Q: What surface does this nanobody cover on its target, a YdhG-like domain-containing protein from Parapedobacter?

Target: MESAKKTSFNNVDEYLASVADAKQRSILERVRTTIKRTVPDAEETISYQMPAYRYHGILLYFAAWKNHWGLYPASNSIKETFRDELAHYKQTKGAIQFPWDDPFPDALLIKLIKKRVEENRTATQVNGAANFKTKK

Starting nanobody: QLQLVESGGGLVQAGGSLRLSCTASGSTYNAGWFRQGPGKEREFVAVILGSGGFTYYVDSVKGRFTISRDNAKNTLYLQMNSLKSEDTAVYYCAAESPRNFEPRYWGKGTRVTVSS

This is the structural model for those sequences.
């Protein structure tokens, strides 16, 4: 039985506070800040116990792991578009892994966020243009 | 309205296995499992994300449980191996519609009892 250990979070502040390593916490705050500056209108929340962002749909999740932080989702389109920039990062199904000890990927992260924005806006436009009567 | 129906719960001895299913009335985006044990709050168990298929598990089940889905059947699965008495709970399927972030939808649950 796991006692006294918090495994449920109501907001991203609580999630970040649960990350004991100060360097890792600082890196995650920088991830958070980068998302919020790139997409000021994104809604920040916790979903499936991960920091989550919504902007015309699900935008991004991030999470801390022992040896890396992760960015989700990583679609096939993202992996193809940024193949060269992602070549040295471990990529698992739907995920990109960024080691804690690597330089922070400022420019790449901004590009990934913007690609996710583009994907969401394209999906919204297609859904709105499909003319299916699925609303009410 | 997205409807979710769980099945596959039952009584199983510790160390045993069960496979839970959740059939949705339509397409889903993110889909996952939660559980509520006796006298406890509902807790997250596992999720599979809509784009890319990333899976994430609560630590207490990692290595023992596997989430998967079959989009052609609109069905989500939870393979539960090496079951322990503390896994006893009502298991709920949860999912989000692929469109415009509709509220999360919930099944009515399926009971899993692990006897020692």
């Amino acid at each position: 039985m796991e006692s006294a250990k918090k495994t449920s979070f109501n907001n991203v502040d609580e999630y970040l506070a649960s990350v004991a390593d100060a360097k890792q916490r600082s890196i995650l705050e920088r991830v958070r800040t980068t998302i919020k500056r790139t997409v000021p209108d994104a809604e920040e929340t916790i979903s499936y116990q991960m920091p989550a962002y919504r902007y015309h749909g699900i935008l991004l999740y991030f999470a801390a792991w022992k040896n890396h932080w992760g960015l989700y989702p990583a679609s096939n389109s993202i992996k193809e578009t940024f193949r060269d920039e992602l070549a040295h990062y471990k990529q698992t199904k739907g995920a990109i892994q960024f080691p804690w000890d690597d330089p922070f990927p400022d420019a790449l992260l901004i590009k990934l966020i913007k690609k996710r924005v583009e994907e969401n806006r394209t999906a919204t436009q297609v859904n709105g243009a499909a003319n299916f009567k699925t609303k009410k | 309205q997205l409807q979710l129906v769980e099945s596959g719960g039952g009584l199983v001895q510790a160390g045993g296995s069960l496979r839970l299913s959740c059939t949705a009335s339509g397409s889903t985006y993110n889909a996952g499992w939660f559980r509520q044990g006796p006298g406890k709050e509902r807790e997250f168990v596992a999720v599979i994300l809509g784009s890319g298929g990333f899976t994430y598990y609560v630590d207490s089940v990692k290595g023992r449980f596997t989430i998967s889905r079959d989009n052609a059947k609109n069905t989500l699965y939870l393979q539960m191996n090496s079951l322990k008495s503390e896994d006893t709970a009502v298991y709920y399927c949860a999912a989000e519609s692929p469109r415009n972030f509709e509220p999360r939808y919930w099944g009515k649950g399926t009971r899993v009892t692990v006897s020692s």

A: It covers loop residues Y48, W65, P73 and G94, along with strand residues M50, Y61 and Y72. Numbering is sequential along each chain, not by antibody convention. All structures and binding effects here are computed, not measured.

Q: Does N to D at position 30 of the nanobody gain or lose affinity?

A: It gains predicted affinity and becomes the parent sequence, the baseline for the next step. D30 keeps the hydrogen bond to target Y61 and rests against that ring instead of Y48. A carboxylate may accept the tyrosine's hydrogen bond more strongly.

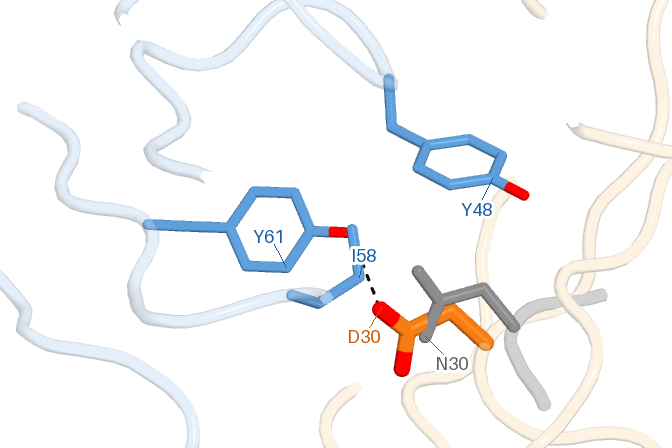
N to D at position 30, with the old side chain gray, the new one orange, and target Y48, I58 and Y61 blue. Only one of the repeated predictions is pictured each time, with dashes for its possible hydrogen bonds; some don't hold up in repeat predictions, and the text doesn't count them.

Q: Does A to I at position 95 leave binding unchanged?

A: No, predicted binding goes down. Either residue only grazes target Y48, but the nanobody shifts, perhaps to accommodate the branched side chain.

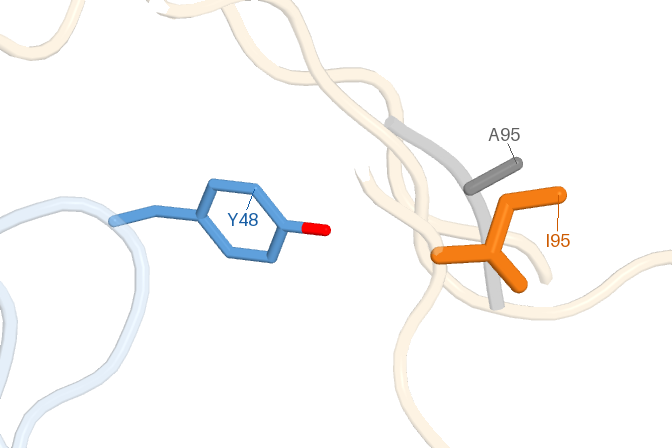
A to I at position 95, with target Y48.

Q: Does P to R at position 98 outperform the parent sequence?

A: Yes, it is predicted to, and it is carried forward. Proline has no stable contact and arginine only brushes target A123, on a helix, so the contacts leave the gain unexplained.

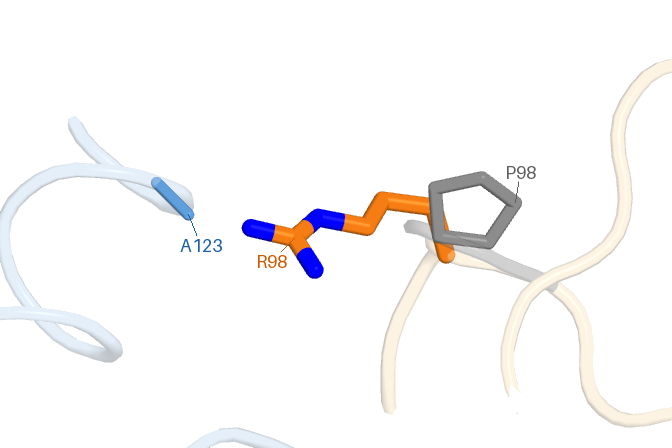
P to R at position 98, with target A123.

Q: Describe the effect of V to K at position 47, S to R at 51 and F to V at 54.

A: Predicted affinity falls sharply, and no reliable binding arrangement emerges. In the parent sequence, V47 meets target Y48, S51 meets P73, and F54 lies against M50, Y72, G94 and A95. Adding charges while removing a ring probably suits this largely nonpolar surface poorly.

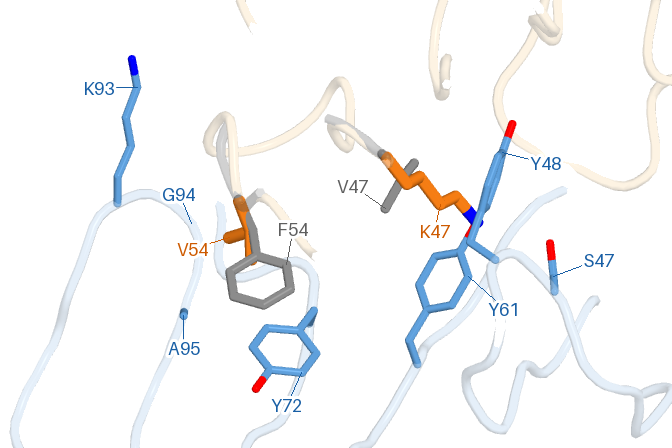
V to K at position 47 and F to V at 54, overlaid on the earlier pose, with target Y48, Y72 and G94.

Q: Is affinity gained or lost with F to V at position 54, R to Q at 98 and R to Y at 104?

A: Much is predicted to be lost, and the nanobody cannot be placed with confidence. Both the F54 ring and the arginine that bonds to target S47 are gone, but no single replacement can be blamed.

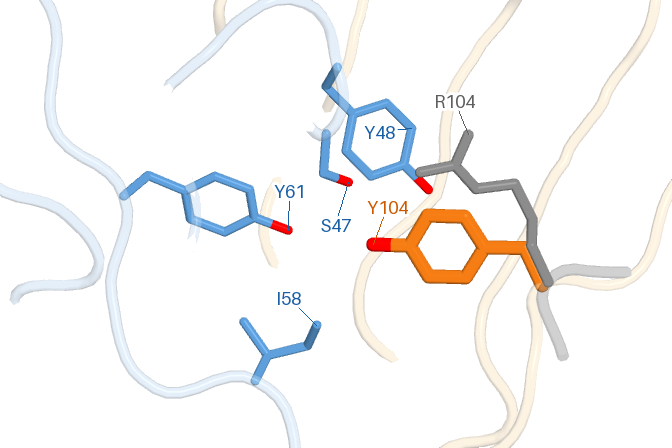
R to Y at position 104, overlaid on the earlier pose, with target S47 and Y48.

Q: Is binding unchanged by A to M at position 31, S to D at 51 and G to A at 52?

A: No, modelled binding goes down. The pose moves, position 51 leaves target P73, and position 52 loses its backbone hydrogen bond with target G94. Glycine may permit the conformation that bond needs. Position 31 still only skims target Y48.

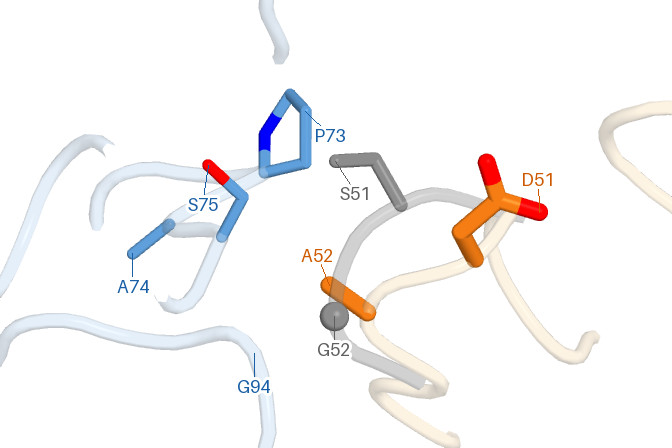
S to D at position 51 and G to A at 52, with target P73 and G94.

Q: Do S to N at position 51, G to F at 52 and G to A at 53 beat the parent sequence?

A: No, the variant is predicted to underperform badly. F52 lies against target P73, S75 and G94, and A53 against K93, but N51 loses P73 and the backbone bond to G94 disappears. The added packing apparently cannot replace the original close fit.

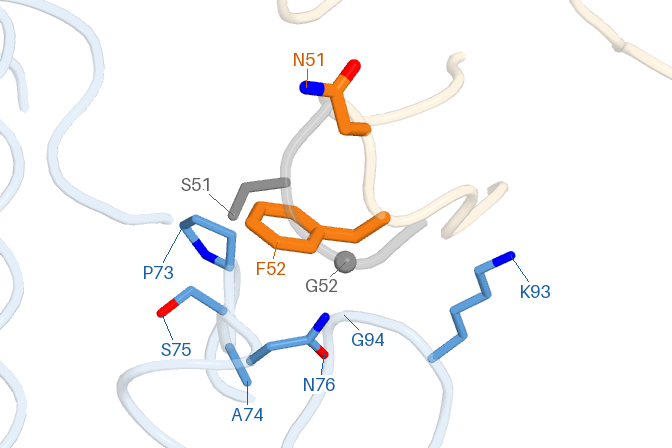
S to N at position 51 and G to F at 52, with target P73, S75 and G94.

Q: What follows from D to H at position 30, S to M at 51 and Y to S at 56?

A: Predicted affinity falls steeply. H30 still bonds to target Y61, and both it and M51 reach more target residues. However, the pose shifts, and S56 loses the tyrosine's packing against target M50 and W65, a plausible part of the cost.

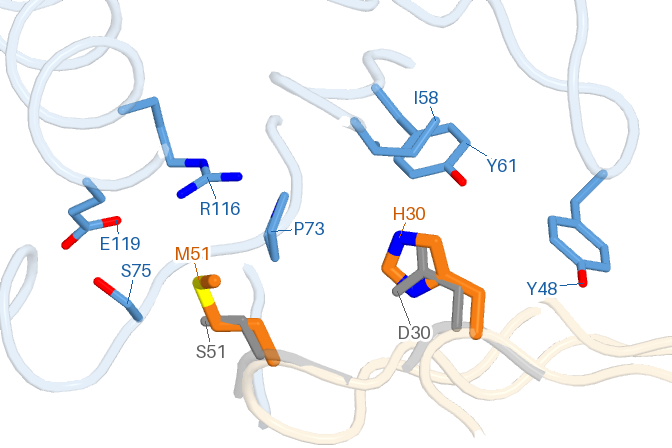
D to H at position 30 and S to M at 51, with target Y61, P73 and R116.

Q: Do V to Y at position 47, L to V at 49 and G to W at 53 gain or lose affinity?

A: They lose a great deal of predicted affinity, leaving no dependable pose. The parent sequence sets V47 against target Y48 and L49 against Y61 and P73, with G53 near K93. Resizing all three may spoil that fit.

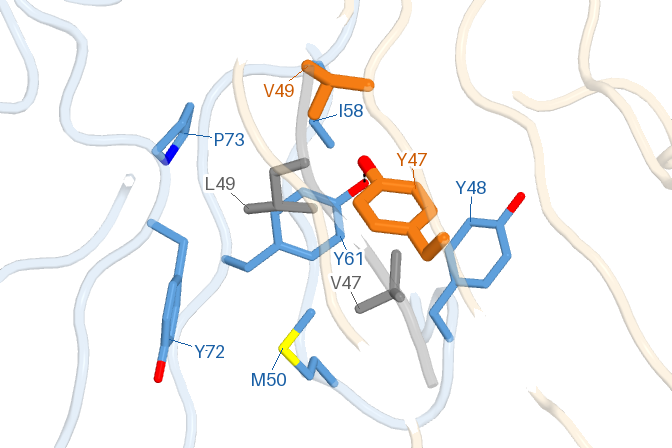
V to Y at position 47 and L to V at 49, with target Y48, Y61 and P73.

Q: Does binding stay the same with S to R at position 51, F to H at 54 and A to G at 94?

A: No, computed binding goes far down, and the placement is uncertain. Histidine may be too polar for the patch around target M50 and Y72, arginine may crowd P73, and glycine may loosen the nanobody's framework.

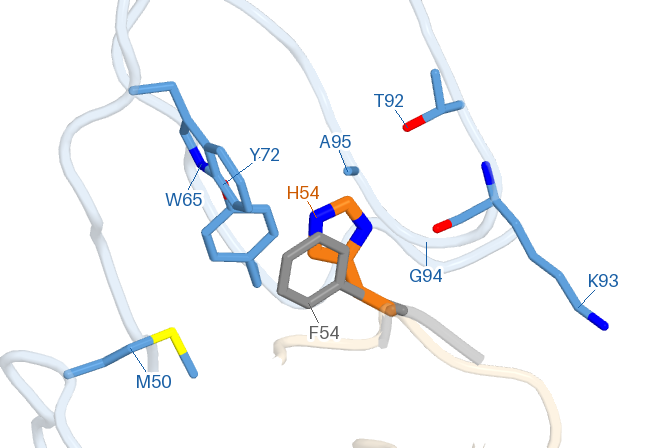
F to H at position 54, overlaid on the earlier pose, with target M50, W65 and Y72.

Q: Do A to M at position 31, N to S at 100 and E to D at 102 outperform the parent sequence?

A: Yes, in the prediction, and all three are kept. S100 stays against target H56 and adds a backbone hydrogen bond to R54, while M31 and D102 make only glancing contacts. Elsewhere, nanobody Y29 bonds to target R116 and nanobody E96 meets target I58. Together these may outweigh nanobody R98 approaching the like-charged R116.

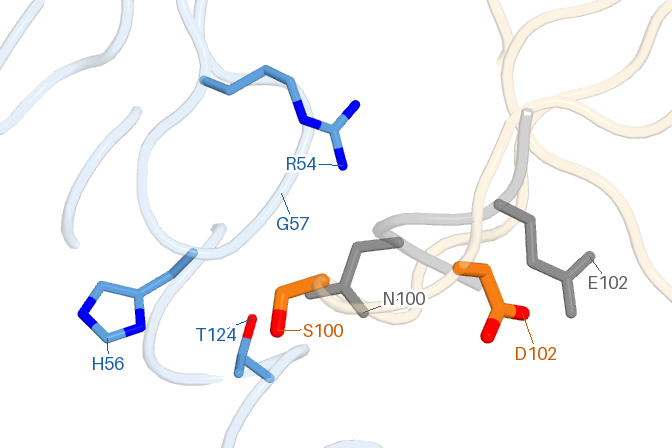
N to S at position 100 and E to D at 102, with target R54 and H56.

Q: Describe the effect of R to Y at position 104 alone.

A: Predicted affinity falls sharply. Tyrosine lies against target S47 and Y48 and bonds to the Y48 backbone, but arginine's hydrogen bond to S47 is lost. So are those from nanobody E96 and Y29 to target Y48 and R116, suggesting that arginine supports a wider polar network.

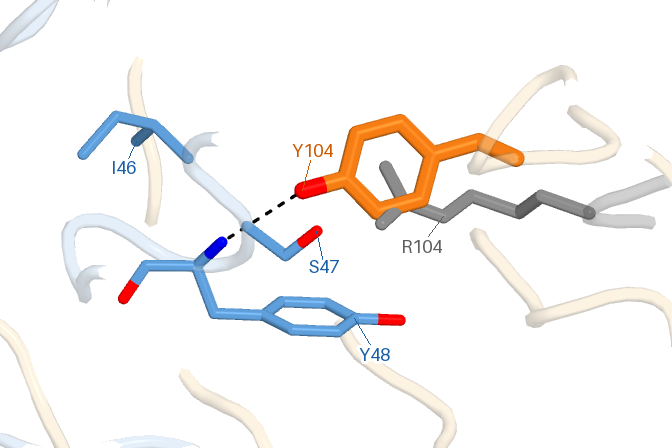
R to Y at position 104, with target I46, S47 and Y48.

Q: Does F to Y at position 101 gain or lose affinity?

A: Neither, by prediction, so the parent sequence stays. Neither ring holds a lasting target contact here, which probably leaves the hydroxyl little to do.

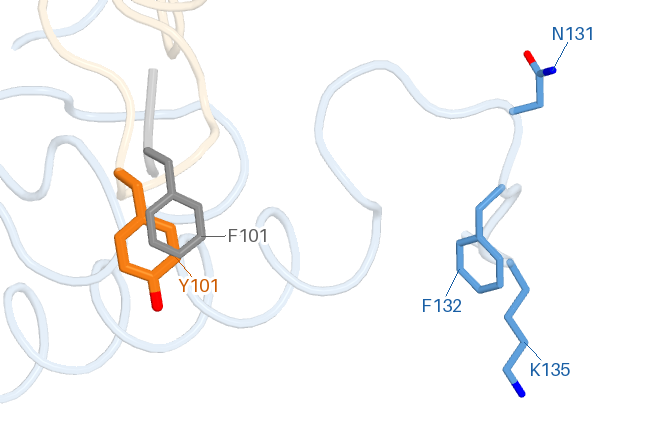
F to Y at position 101, with target N131, F132 and K135.

Q: Do Y to S at position 56, R to M at 98 and R to N at 99 leave binding unchanged?

A: No, predicted binding goes down. Position 56 again gives up its packing with target M50 and W65. M98 removes the like-charge pairing with target R116 but loses the bond to N120 and the contact with A123. Position 99 has little contact to lose.

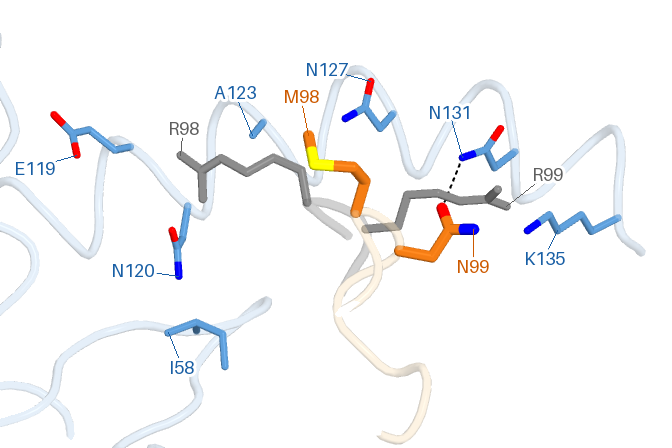
R to M at position 98 and R to N at 99, with target N120, A123 and N131.

Q: Does S to N at position 100 beat the parent sequence?

A: No, predicted performance is on par, and serine stays. Asparagine still touches target H56 and bonds to the G57 backbone instead of R54. The earlier three-replacement gain therefore seems not to require serine.

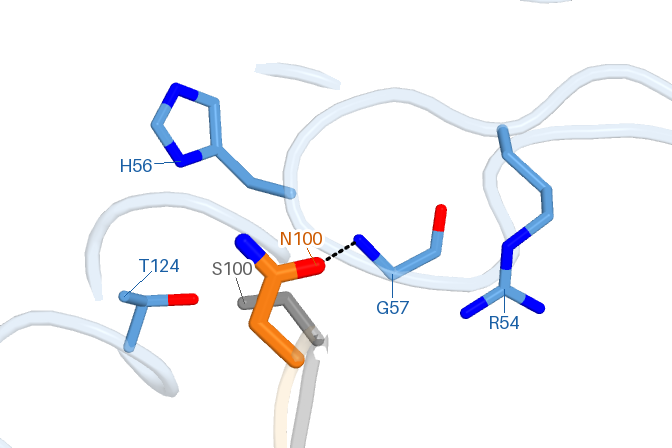
S to N at position 100, with target R54, H56 and G57.

Q: What happens with Y to Q at position 29, V to D at 47 and R to N at 99?

A: Predicted affinity falls heavily, with no trustworthy pose. This step removes the tyrosine that meets target I58 and R116, and puts a carboxylate where valine touches target Y48. Burying that charge is probably costly, though its share is not isolated.

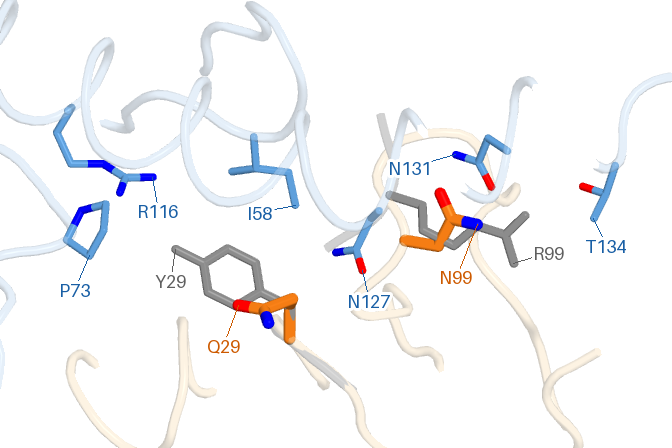
Y to Q at position 29 and R to N at 99, overlaid on the earlier pose, with target I58, R116 and N131.

Q: Which variant ranks highest overall?

A: The one carrying D30, M31, R98, S100 and D102. Its predicted binding is far better than the starting nanobody's, and its interface is confidently modelled.

Its sequence is: QLQLVESGGGLVQAGGSLRLSCTASGSTYDMGWFRQGPGKEREFVAVILGSGGFTYYVDSVKGRFTISRDNAKNTLYLQMNSLKSEDTAVYYCAAESRRSFDPRYWGKGTRVTVSS

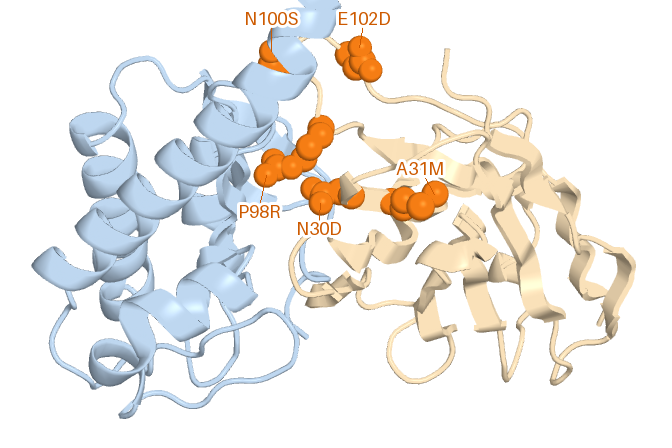
The final complex, with the target pale blue, the nanobody pale orange, and side chains that differ from the start as orange spheres.

Q: What does this target want from a binder?

A: The predictions favor surrounding target Y48 with nonpolar F34, F44 and V47, alongside E96 and R104, which hydrogen-bond to target Y48 and S47. They favor aspartate at 30 for target Y61, leucine at 49 against Y61 and P73, and tyrosine at 29 for I58 and R116. Small S51 and G52 fit against target P73 and G94, while aromatic F54 and Y56 cover M50, W65 and Y72. Arginine is preferred to proline at 98, and positions 100 and 101 tolerate conservative replacements.

They argue against isoleucine at 95 and tyrosine at 104. Less certainly, since these replacements come in groups, they also disfavor charge or bulk at 47, larger residues at 51 to 53, and smaller side chains at 54 or 56.